How does a small protein grip a helical surface where exposed aromatic rings lie among lysines and other polar groups? Burying a ring is favorable, but burying its polar neighbor costs that group its water. This was the problem posed by a pyrin domain-containing protein from Carangaria.

The target sequence, possibly a single domain, was: MSFDFIKQILLETLNGLSHKELKKYKWFLQFSYFKRGLPQIPWSQLEKADRAELVDLMMEMCDQQSVEVTREVFMDMNRTDLVQRLSETSSGLGVNFNYTKKLSLKEN

The starting design was a 70-residue minibinder: NPEAEKKLKKFLKFIKEKFLMFHDLVDDDEKLKKKLKIALDALKEAKKNGKVSKEFQQEVYDKMAEVVNQ

Predicted complex (target, then binder):
Amino acid sequence: MSFDFIKQILLETLNGLSHKELKKYKWFLQFSYFKRGLPQIPWSQLEKADRAELVDLMMEMCDQQSVEVTREVFMDMNRTDLVQRLSETSSGLGVNFNYTKKLSLKEN
Amino acid sequence: NPEAEKKLKKFLKFIKEKFLMFHDLVDDDEKLKKKLKIALDALKEAKKNGKVSKEFQQEVYDKMAEVVNQ
């Protein structure tokens, strides 16, 4: 799946969040990164990022994992509607990732 | 056990930073502030006991997630 294709999916999905929900997304995103051993995005940078900038940061940090990370974050936010929408968008574009398992804390 | 201490310090630093961000998310809800206090107290107890089990870390995350989702 191409880099630009994944960015399009993520941006479309993030457009479904209110400003307050986007702040919650950013907060949960850091938990997902910590659990996966991914580098932490400094909050000063993450807090200021608009949706397009946020997608760019995520793709830079975890490229292939960004869709699954987003699914995990939406599960943590109790937004199963957005989990479903993400699955439909990914499936309609020929991508079918089902890595919705909860991650426990793991060593880096 | 220096490796366990390093992991505990990393976890505590991460959680402290996430706690500081809570006030931006929950500053208009007194109930959420009380639940945040509970999660912070659990973190202080972990530091005092030196415990860093994966189960405990997950419990702390779950409590903080509950607060954010209120």

Every structure and every shift in binding came from computation, with nothing measured. Each trial was compared with the parent, the best design up to that point.

The first trial was p.Phe11Tyr/p.Ile15Thr/p.Asn69Asp. In binder helix 1, Phe11 rested on target Phe34 and Ile15 grazed target Phe31; in helix 3, Asn69 touched target Phe28 and hydrogen-bonded to the backbone of target Asp76. Predicted affinity went down. No reliable pose emerged, leaving the responsible replacement unidentified.

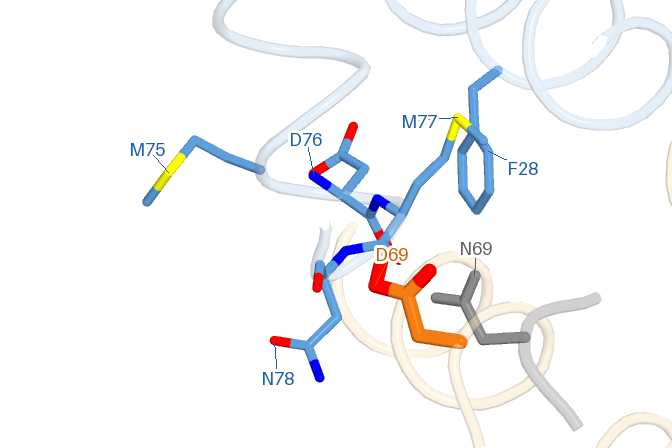
The p.Asn69Asp replacement near target Phe28 and Asp76, with the old side chain gray, the new one orange and target residues blue. Each close-up shows one of several predicted models, with close polar atoms joined by dashes; the description keeps to bonds found in a majority of the models.

Next came p.Phe22Leu, in helix 1, where the phenylalanine lay against target Trp27. Basically, it pushed modelled binding upward. Leucine still met Trp27, and binder Phe14 lost touch with target Gln40, so the contacts did not explain the gain. This variant became the parent.

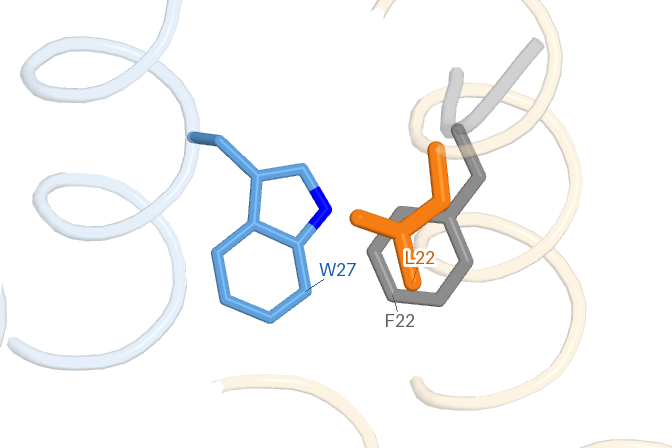
The p.Phe22Leu replacement beside target Trp27.

In p.Met21Lys/p.Leu22Lys/p.Gln58Asn, the methionine had touched target Gln30 and Trp43, the leucine target Trp27, and the helix 3 glutamine, faintly, target Leu105. Binding was predicted to deteriorate sharply. The variant could not be placed with confidence; perhaps the lysines were too costly to strip of water.

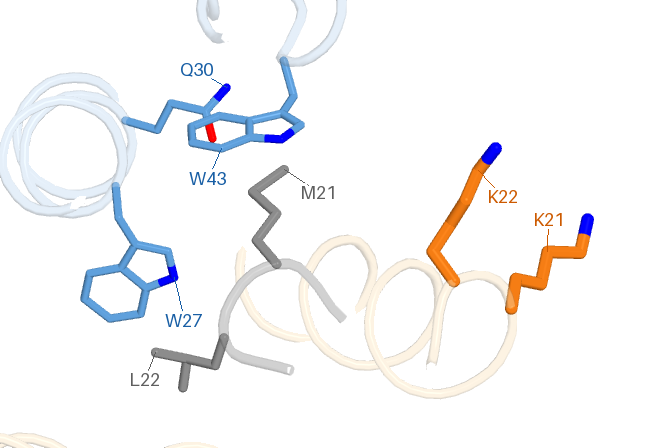
The p.Met21Lys/p.Leu22Lys replacements, overlaid on the parent's pose, near target Trp27, Gln30 and Trp43.

Then p.Met21Ser shortened that same methionine beside target Gln30 and Trp43. Once it was in the sequence, computed affinity was essentially unchanged. Serine hydrogen-bonded to target Trp27 and touched Trp43, which also gained a hydrogen bond from binder Asp24, while binder Val68 lost its backbone bond to target Lys24. Gains and losses may have cancelled, and the parent stayed.

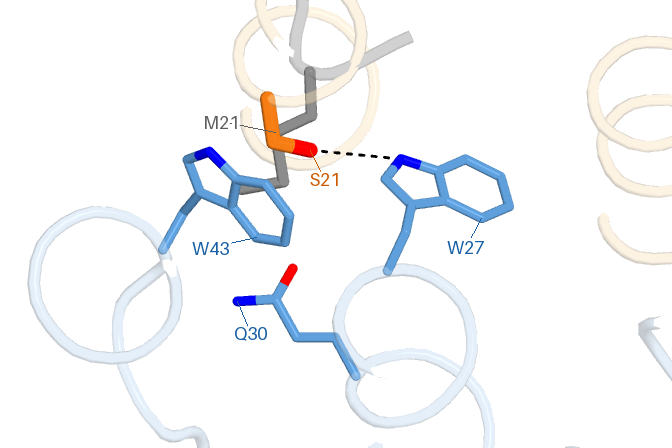
The p.Met21Ser replacement among target Trp27, Gln30 and Trp43.

The p.Phe14Tyr trial added a hydroxyl to a helix 1 ring nestled against target Gln30, Phe31 and Phe34. What came back was a steep decline in predicted binding. There was no dependable pose, but plausibly the hydroxyl found neither room nor a partner.

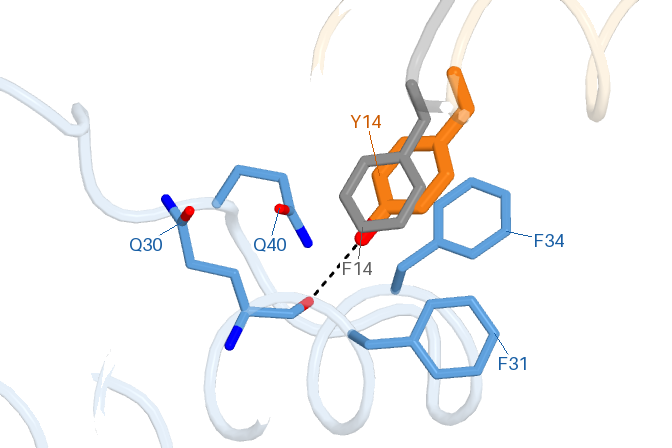
The p.Phe14Tyr replacement with target Gln30, Phe31 and Phe34.

With p.Phe14Trp/p.Tyr61His/p.Met64Ala, that ring changed along with two helix 3 residues. Binder Tyr61 had touched target Phe28 and Phe31 and hydrogen-bonded to target Asp76, and binder Met64 had leaned on target Trp27. Expected affinity was severely compromised. With no trustworthy structure, crowding at position 14 and lost packing along helix 3 both remained possible causes.

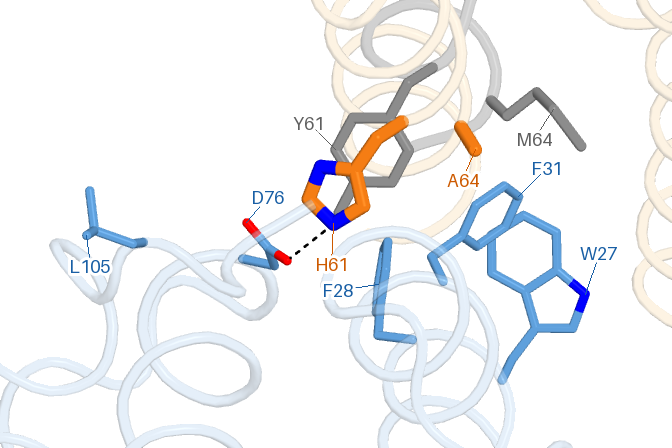
The p.Tyr61His/p.Met64Ala replacements near target Trp27, Phe28, Phe31 and Asp76.

The p.Met21Leu trial returned to the methionine touching target Gln30 and Trp43. Predicted affinity stayed about flat. Leucine lay against target Trp27 and Trp43, apparently an even hydrophobic exchange, and was not carried forward.

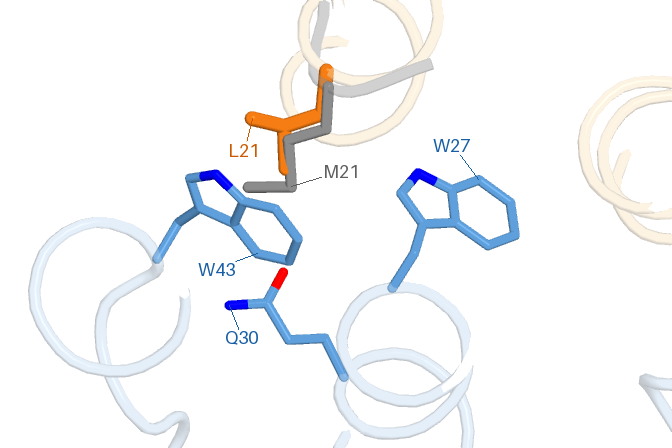
The p.Met21Leu replacement among target Trp27, Gln30 and Trp43.

In p.Lys18Ile, the outgoing helix 1 lysine had lain along target Trp27 and hydrogen-bonded to both its backbone and target Gln30. The replacement pushed computed binding downward. Isoleucine kept the Trp27 packing and a bond through its own backbone, but the side-chain hydrogen bonds vanished, which probably accounted for the decline.

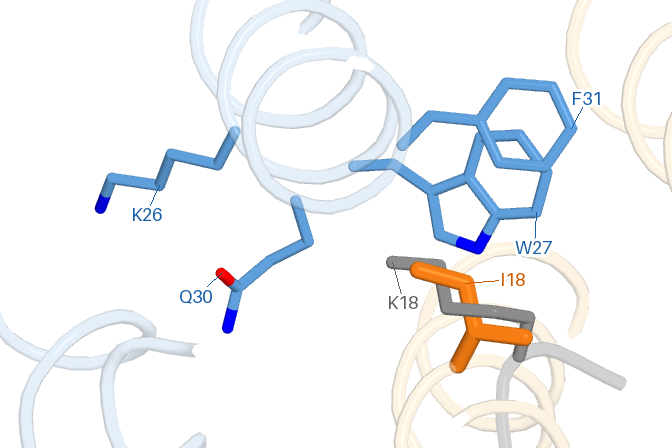
The p.Lys18Ile replacement near target Trp27, Gln30 and Phe31.

Then came p.Ala65Phe, at a helix 3 alanine touching target Phe28. Binding was predicted to improve greatly. The new ring reached target Trp27, Phe28, Phe31 and Asp76, while binder Tyr61 picked up target Lys35 and binder Met64 picked up target Phe31. Phenylalanine seemed to fill an aromatic hollow that a methyl group had left open. This became the parent.

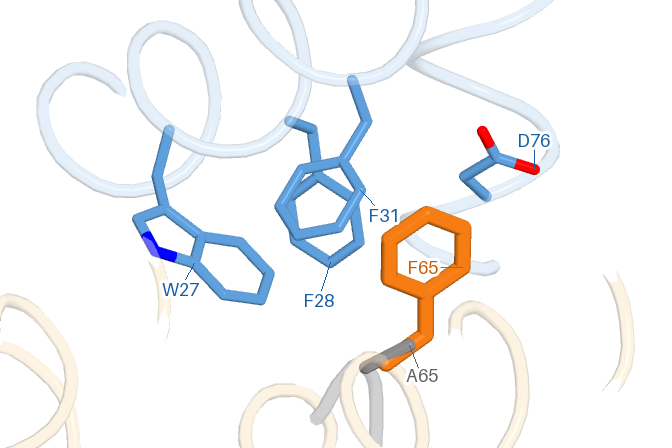
The p.Ala65Phe replacement among target Trp27, Phe28, Phe31 and Asp76.

The p.Lys18Ala trial trimmed the lysine that now touched target Trp27, Gln30 and Phe31 and hydrogen-bonded to Gln30. With alanine in place, expected affinity was far lower. Only its Trp27 contacts survived, suggesting that both the lysine's long chain and its polar tip mattered.

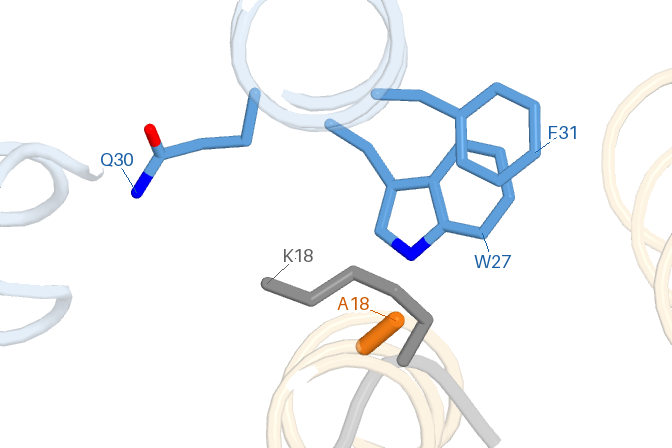
The p.Lys18Ala replacement beside target Trp27, Gln30 and Phe31.

Next, p.Phe65His exchanged the ring lying among target Trp27, Phe28, Phe31 and Asp76. Introducing it gave a large decline in modelled binding. Histidine held on to Phe28 and Asp76 but lost Trp27 and Phe31, probably being too small and polar to span that cluster.

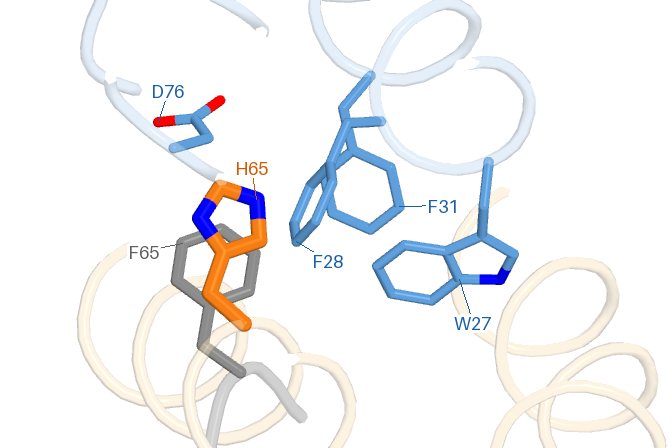
The p.Phe65His replacement, with the parent overlaid on the new pose, among target Trp27, Phe28, Phe31 and Asp76.

In p.Lys18Glu/p.Asp24Gly/p.Tyr61Arg, the lysine had engaged target Trp27, Gln30 and Phe31, the helix 1 aspartate had brushed target Lys23, and the tyrosine had rested on target Phe31 and Lys35. Computed affinity was heavily compromised, and no convincing pose appeared. Losing the lysine, loosening the helix with glycine or setting arginine near a positive charge could each have contributed.

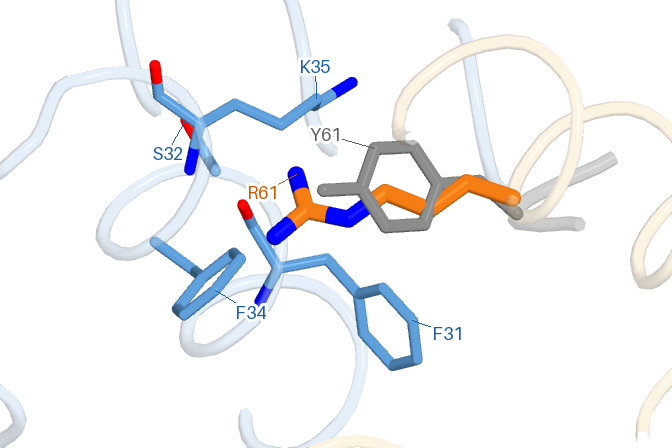
The p.Tyr61Arg replacement, overlaid on the parent's pose, near target Phe31, Phe34 and Lys35.

For p.Met21His, the methionine's partners were by now target Trp27 and Trp43. Predicted affinity came out roughly level. Histidine kept only Trp43; binder Phe14 regained target Gln40, and binder Phe11 lost target Phe34. The position seemed tolerant in this parent, which was retained.

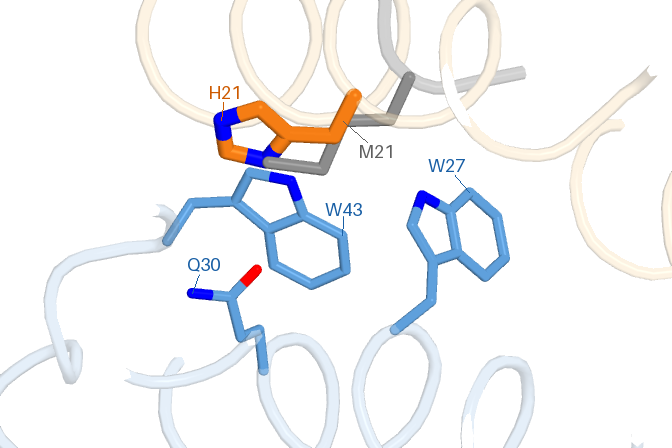
The p.Met21His replacement among target Trp27, Gln30 and Trp43.

The p.Lys10Ala/p.Asp62Asn/p.Met64Phe trial changed a helix 1 lysine lying on target Phe34, a helix 3 aspartate without lasting target contact, and the methionine against target Trp27 and Phe31. Together they moved modelled binding upward, giving a new parent. Binder Ala10 only skimmed Phe34, Asn62 remained unengaged, and Phe64 kept the methionine's partners. A rigid ring may have suited those aromatics better, but no replacement was tested alone.

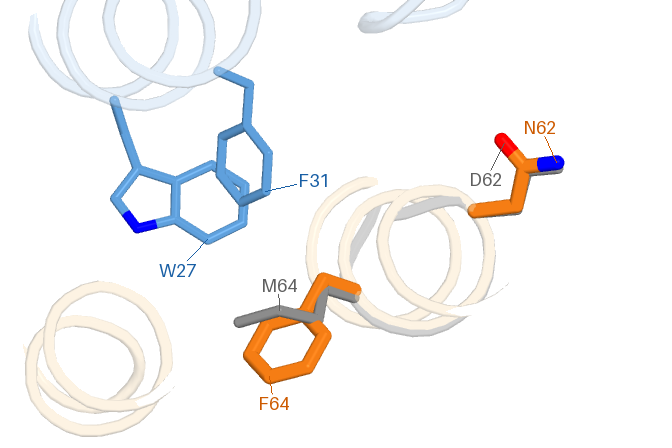
The p.Asp62Asn/p.Met64Phe replacements with target Trp27 and Phe31.

On this parent, p.Lys18Ala again removed the side chain that touched target Trp27 and Phe31 and bonded to target Gln30. Binding was expected to deteriorate greatly. This time no reliable pose was found, consistent with the lysine acting as an anchor.

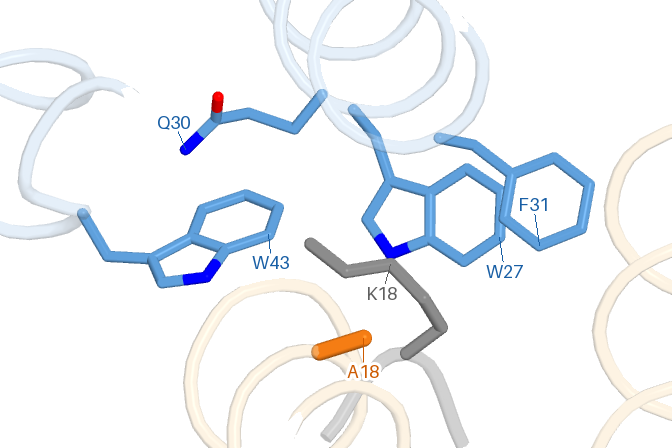
The p.Lys18Ala replacement near target Trp27, Gln30, Phe31 and Trp43.

Then p.Met21His recurred, with the methionine still against target Trp27 and Trp43. Once histidine was in, predicted affinity was far lower, and the pose was uncertain. The contacts offered no explanation, but the earlier tolerance apparently depended on the rest of the binder.

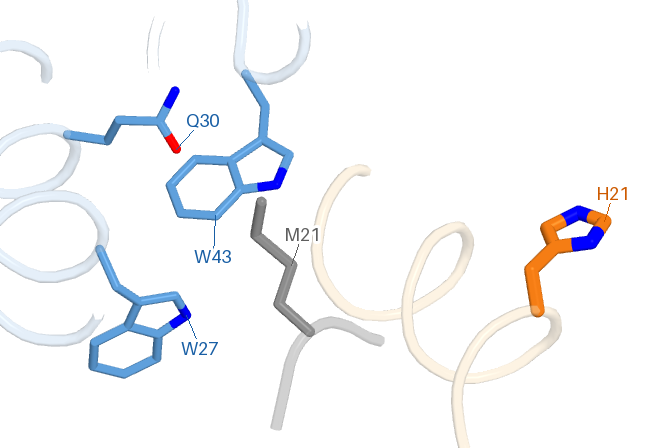
The p.Met21His replacement, overlaid on the parent's pose, near target Trp27, Gln30 and Trp43.

The best design therefore carried p.Lys10Ala/p.Phe22Leu/p.Asp62Asn/p.Met64Phe/p.Ala65Phe. Its interface was confidently modelled, and its predicted binding was far better than that of the starting design.

Its sequence was: NPEAEKKLKAFLKFIKEKFLMLHDLVDDDEKLKKKLKIALDALKEAKKNGKVSKEFQQEVYNKFFEVVNQ

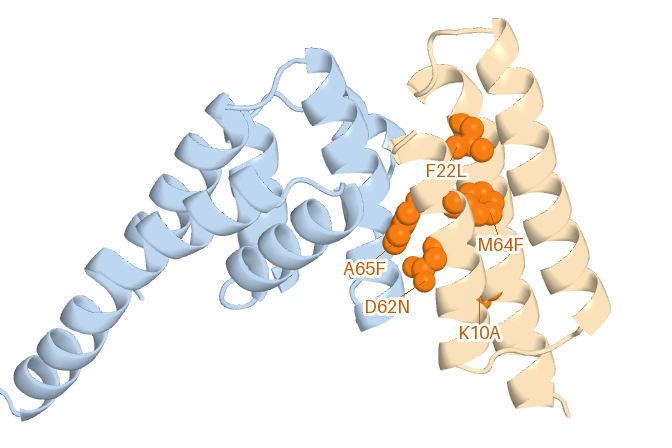
The whole final complex, with the target pale blue, the binder pale orange and side chains that differ from the start as orange spheres.

So what did this target want? The predictions favored hydrophobic cover over its Trp27, Phe28, Phe31 and Phe34. On the binder, that meant above all phenylalanine at 65 and 14, with leucine at 22 and, less certainly, phenylalanine at 64. Binder Phe11, Leu25, Tyr61 and Val68 completed the packing. They also favored lysine at 18, long enough to cross the rings and hydrogen-bond to target Gln30. At the edges, binder Asn69 bonded to the backbone of target Asp76 and binder Asp27 paired with target Lys20, though neither was tested alone.

Methionine was the safest choice at binder position 21, although serine and leucine matched it in an earlier parent. The predictions argued against tyrosine at 14, alanine or histidine at 65, shorter nonpolar side chains at 18 and, in the final design, histidine at 21. New positive charges at 21, 22 and 61 also looked risky, though that evidence came only from combined replacements.